Residue edits at the interface of a minibinder and an exonuclease domain-containing protein from Spirochaetota

The target is an exonuclease domain-containing protein from Spirochaetota, and the sequence used may be one domain of it.

Target sequence: MRYVAIDFETANNDPISACSVGLAKMENGRVVDSYYTLINPPSSYFSPMNISIHGIRPEHVADAPAFDTLWPDMLMFIGDDLLIAHNAPFDIGILRAMLTWYGLPIPSIRYTCTVRISRKVWPELPSHKLTDLSRHFGFDYQAHHALEDAVNCALVFHKACPCPTETEAVEYLMEKGIRFQRMTGGLAPLEPPPQQGGFLL

The binder is a 78-residue helical minibinder.

Starting design: MKKIKKKNRKKFFELMKFLSNFMSEEFRAEMAKIGKFDVEKITDEDMEYIYEKAKELNSDFDVEDMLSIFFDEEDLFE

Every structure and every outcome below is computed: each verdict condenses how a structure prediction model sees the interface, and none is a laboratory measurement.

In the starting design, three binder segments face the target. On helix 1, Lys11 lies against target Met49, Phe18 sits among target Asn13, Asp14, Pro15 and Phe90, and Phe22 contacts Pro15, Pro89, Phe90, Gly93 and Ile94. In the loop before helix 4, Asp60 and Asp62 form salt bridges with target Arg116 and Arg119, while Phe61 rests on Asn87, Pro89 and Phe90. On helix 4, Asp65 hydrogen-bonds to Asn87, Met66 touches Asn87 and Phe90, Ile69 meets Ile53 and His144, and Phe70 covers Met49 and Ile53. This design is the first template; each trial is compared with the template of the moment.

Trial 1 combines aspartate 65 to glutamine with isoleucine 69 to lysine, both on helix 4. The double edit is a much better predicted binder and becomes the template. Asp65 hydrogen-bonds to target Asn87; Gln65 keeps that bond and adds contacts with His86 and Val115. Ile69 gives up its contacts with Ile53 and His144, and Lys69 forms a salt bridge with Asp7. The opposite charges of Lys69 and Asp7 probably help, but the pose also shifts and the two edits are not separated.

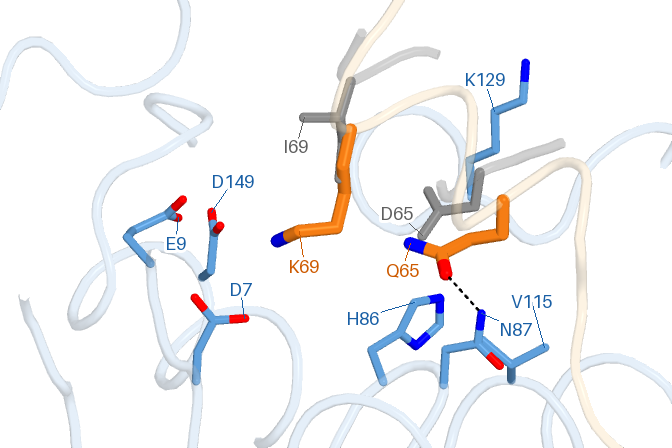
Close-up of aspartate 65 to glutamine and isoleucine 69 to lysine, old side chains gray and new ones orange, with target residues including Asp7, Asn87 and Lys129 in blue. Dashes in these pictures mark polar contacts in a single prediction; the text follows the consensus of the predictions, so the two can differ.

Trial 2 makes the loop edit aspartate 60 to phenylalanine. It is predicted to be strongly damaging, and the template stays. Asp60 pairs with target Arg116; Phe60 loses that salt bridge and lies on Pro189 instead. The likely cost is the lost negative charge beside an arginine.

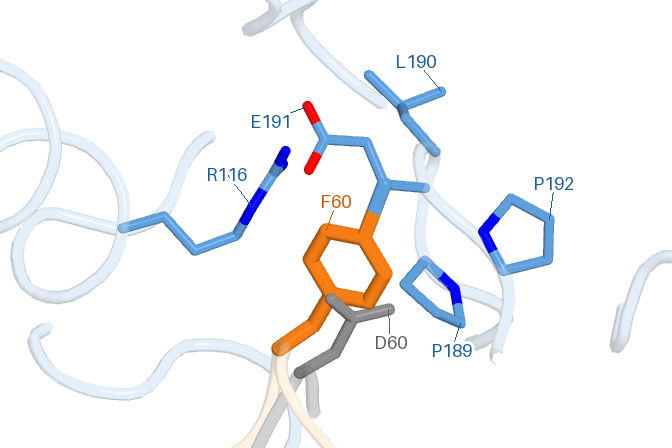
Close-up of aspartate 60 to phenylalanine, with target residues including Arg116 and Pro189.

Trial 3 changes phenylalanine 18 to leucine on helix 1. The result is a much poorer predicted binder, so the template is kept. Phe18 fills a site lined by target Asn13, Asp14, Pro15 and Phe90, whereas with Leu18 the model no longer settles on a reliable placement. Leucine is also nonpolar, which suggests that the aromatic ring itself matters.

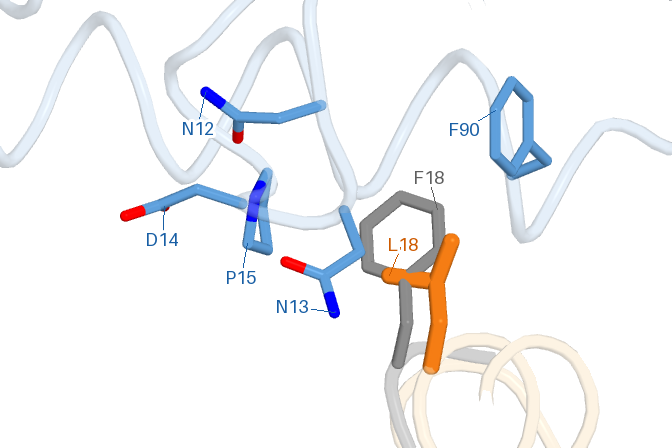
Close-up of phenylalanine 18 to leucine, with target residues including Asn13, Pro15 and Phe90.

Trial 4 pairs phenylalanine 18 to asparagine with lysine 69 to serine. Together they are predicted to be severely damaging, and the template is unchanged. The first removes the ring near Pro15 and Phe90, the second the positive charge that pairs with Asp7, and the predicted complex loses its definition. Either loss could contribute; the trial cannot apportion the blame.

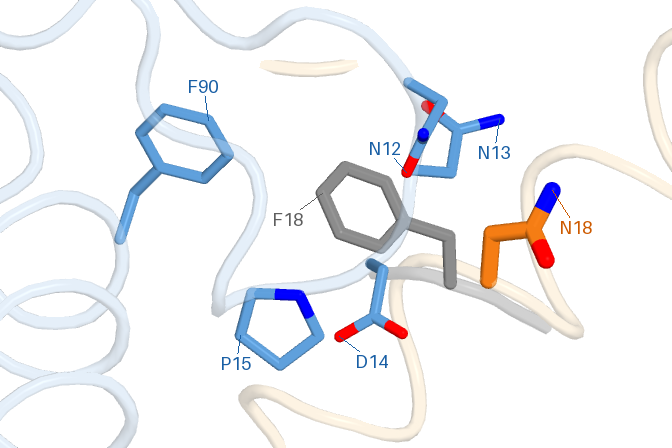
Close-up of phenylalanine 18 to asparagine, with target residues including Asn13, Pro15 and Phe90.

Trial 5 joins phenylalanine 22 to valine on helix 1 with aspartate 62 to tyrosine in the loop. This pair is a far poorer predicted binder and is not carried forward. Phe22 spans Pro15, Pro89, Phe90, Gly93 and Ile94, and Asp62 bonds with Arg119; the variant yields no dependable interface. Valine is smaller and tyrosine lacks the negative charge, so both edits are plausible culprits.

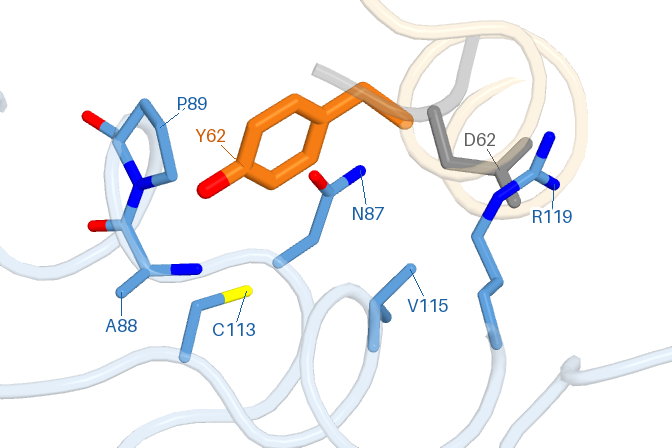
Close-up of aspartate 62 to tyrosine, the variant laid onto the earlier design's pose, with target residues including Asn87, Val115 and Arg119.

Trial 6 takes phenylalanine 70 to valine on helix 4. Large damage is predicted, and the template holds. Phe70 covers target Met49 and Ile53, and with Val70 the binding pose becomes uncertain. Valine is nonpolar too, so lost size is the probable problem.

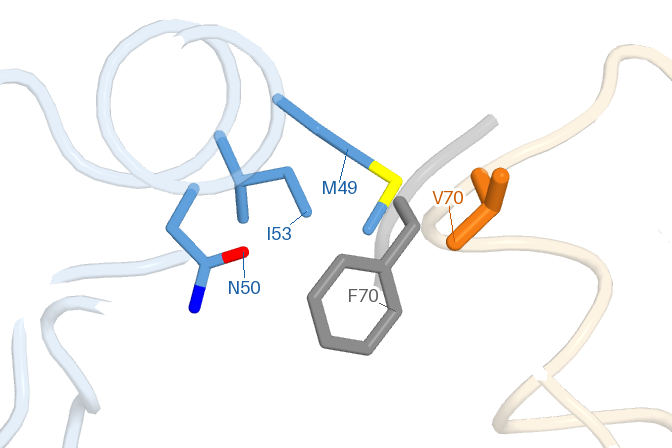
Close-up of phenylalanine 70 to valine, with target residues Met49, Asn50 and Ile53.

Trial 7 tests phenylalanine 61 to methionine in the loop. It is a much poorer predicted binder, leaving the template as it was. Phe61 lies against Asn87, Pro89 and Phe90; Met61 leaves the model without a trustworthy arrangement. Methionine is flexible and has no ring, which may be why it cannot substitute here.

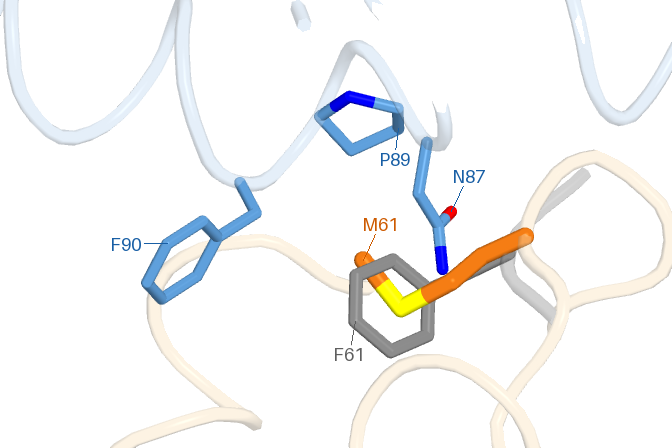
Close-up of phenylalanine 61 to methionine, with target residues Asn87, Pro89 and Phe90.

Trial 8 converts lysine 11 to asparagine on helix 1. The edit is predicted to be advantageous, and Asn11 joins the template. Lys11 only grazes target Met49 in this template, while Asn11 makes fuller contact with it. A shorter, uncharged side chain may suit nonpolar Met49 better.

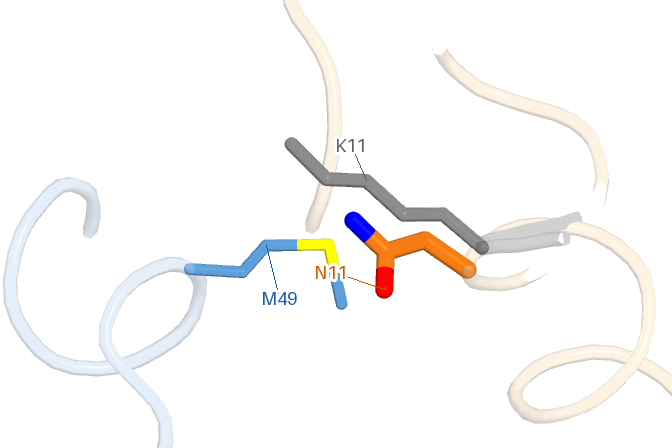
Close-up of lysine 11 to asparagine, with target residue Met49.

Trial 9 turns leucine 19 to methionine on helix 1. The variant is a poorer predicted binder, and the template remains. Leu19 touches target Phe90, but Met19 holds no lasting contact. Contacts elsewhere also disappear, including the Lys69 salt bridge with Asp7, and the swap itself does not clearly explain those losses.

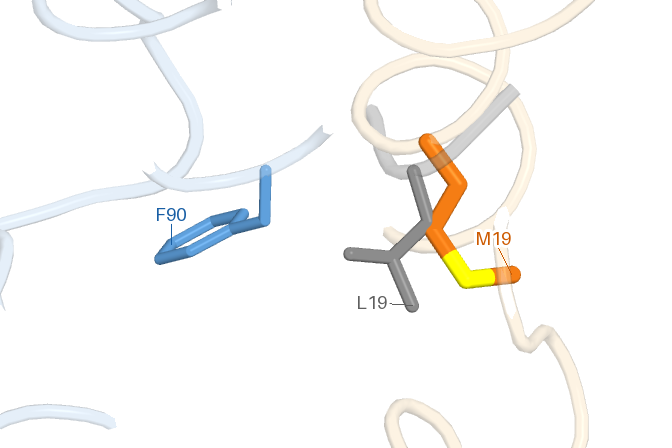
Close-up of leucine 19 to methionine, with target residue Phe90.

Trial 10 repeats phenylalanine 18 to leucine, now with Asn11 in the template. It is again predicted to be highly damaging and is set aside. Phe18 has the same neighbors as before, Asn13, Asp14, Pro15 and Phe90, and Leu18 again leaves the pose unresolved. The need for an aromatic ring thus appears not to depend on residue 11.

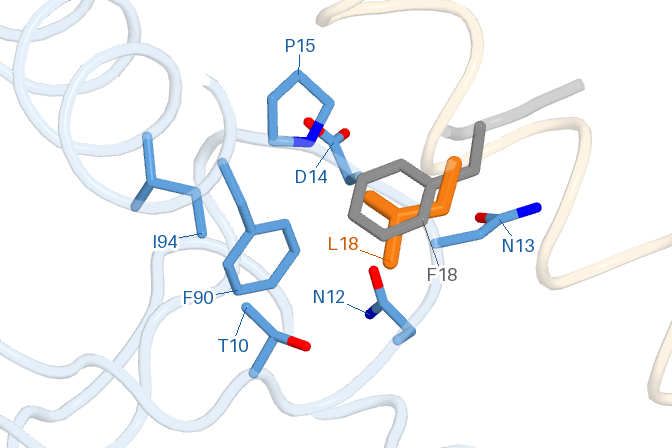
Close-up of phenylalanine 18 to leucine in the later template, with target residues including Asn13, Pro15 and Phe90.

Trial 11 replaces phenylalanine 70 to glutamate on helix 4. This is a far poorer predicted binder, and the template does not change. Phe70 rests on Met49, whereas Glu70 makes only slight contact with Met49, Asn50 and Ile53. A charged group gains little beside nonpolar Met49 and Ile53, a likely reason for the drop.

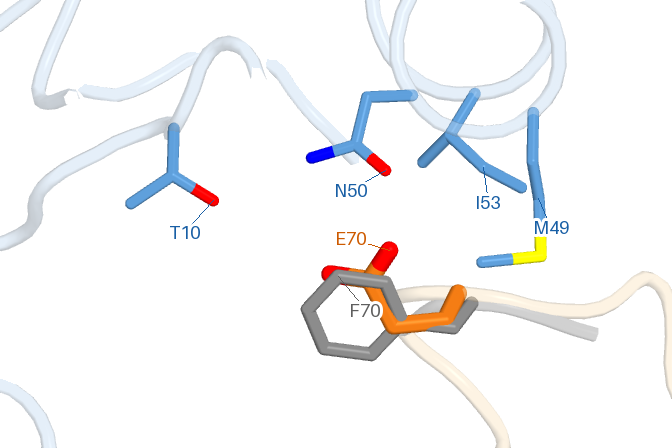
Close-up of phenylalanine 70 to glutamate, with target residues including Met49, Asn50 and Ile53.

Trial 12 alters serine 59 to proline in the loop. The change is predicted to be advantageous, and Pro59 enters the template. Both residues use their backbone to hydrogen-bond with target Arg119, so the contacts do not account for the gain. Proline's stiffer backbone may help hold the loop in place.

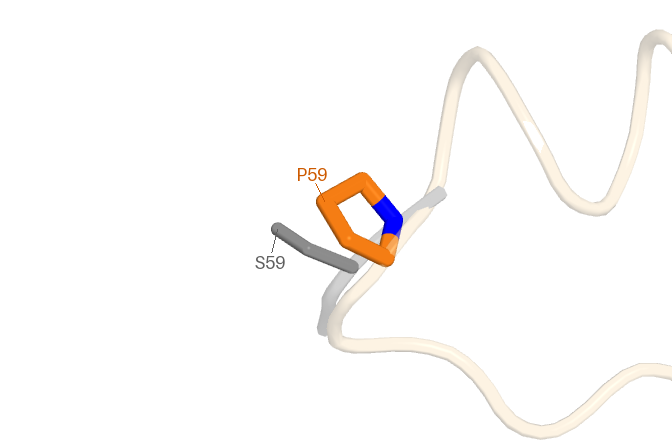
Close-up of serine 59 to proline; no target residue is close enough to be drawn.

Trial 13 swaps serine 68 to asparagine on helix 4. It is a poorer predicted binder, and Ser68 stays. Ser68 just brushes target Lys129 and His144, while Asn68 sits more fully on Lys129. The extra contact does not bring a better prediction, and the contacts offer no explanation.

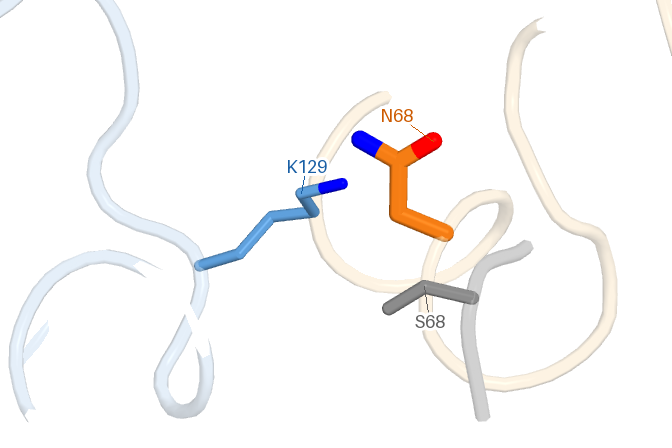
Close-up of serine 68 to asparagine, with target residue Lys129.

Trial 14 edits aspartate 60 to glutamine in the loop. The edit is predicted to be damaging, and the template is retained. Asp60 has a salt bridge with Arg116; Gln60 still hydrogen-bonds to that arginine but carries no charge. Pro59 also loses its backbone bond to Arg119. Losing the charge pairing is the simplest explanation, though the surrounding contacts rearrange too.

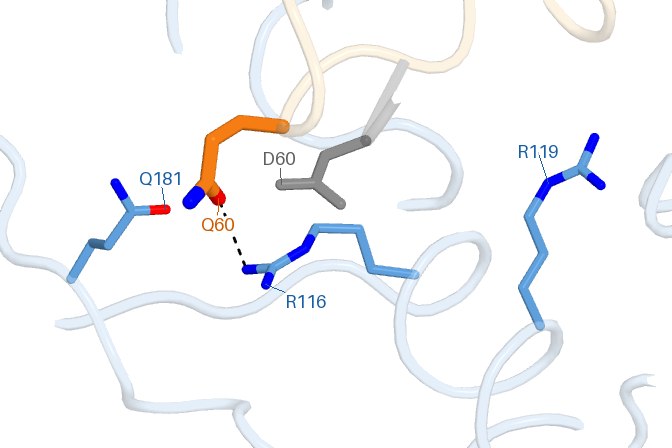
Close-up of aspartate 60 to glutamine, with target residues including Arg116 and Arg119.

Trial 15 brings together asparagine 21 to histidine on helix 1 and aspartate 62 to serine in the loop. The pair is a better predicted binder and becomes the template. Asn21 barely meets Pro15, while His21 contacts Pro15, Glu191 and Pro192 and hydrogen-bonds to the backbone of Glu191. Ser62 keeps the backbone bond to Asn87 but gives up the salt bridge with Arg119, which binder Glu64 now forms. These new contacts may offset that loss, but the edits' separate effects are unknown.

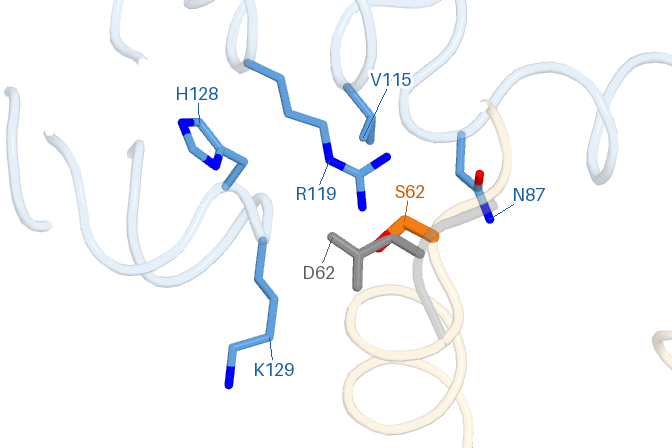
Close-up of aspartate 62 to serine, with target residues including Asn87, Val115 and Arg119.

The trial 15 design is the best overall, and a much better predicted binder than the starting design. It carries Asn11, His21, Pro59, Ser62, Gln65 and Lys69.

Final design: MKKIKKKNRKNFFELMKFLSHFMSEEFRAEMAKIGKFDVEKITDEDMEYIYEKAKELNPDFSVEQMLSKFFDEEDLFE

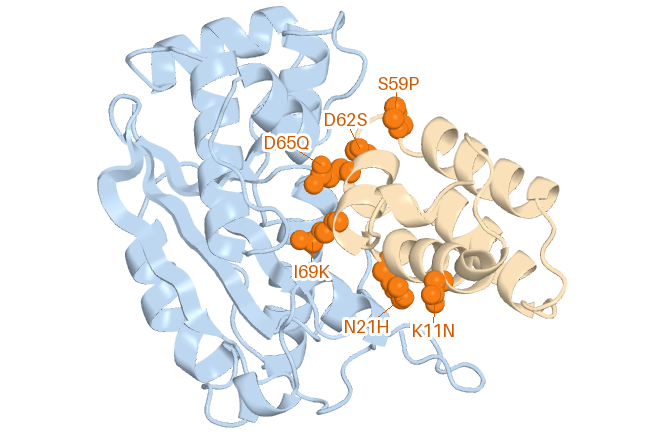
The whole final complex, target pale blue and binder pale orange, with side chains that differ from the start as orange spheres.

The predictions favor a binder that presents aromatic side chains to the target's nonpolar surface and places charges opposite its charged residues. Phe18, near Pro15 and Phe90, should stay: leucine fails there twice. Phe61, over Asn87 and Pro89, does not tolerate methionine, and Phe70, near Met49, Asn50 and Phe90, tolerates neither valine nor glutamate. Phe22 probably belongs with them, though its only replacement is tested alongside another edit. Leu19 is preferred to methionine against Phe90. Position 60 calls for a negative charge facing Arg116, since both phenylalanine and uncharged glutamine do worse. Lys69 suits acidic Asp7 and Glu9, and His21 suits the stretch from Glu191 to Pro192, but both arrive with partner edits, so their individual value is inferred. Ser62 is acceptable where Glu64 can pair with Arg119. Asn11 is favored over lysine beside Met49, and Pro59 over serine in the loop. The designs to avoid are those that trim or charge the aromatic contacts, remove the charge facing Arg116, or add contact at position 68 for its own sake.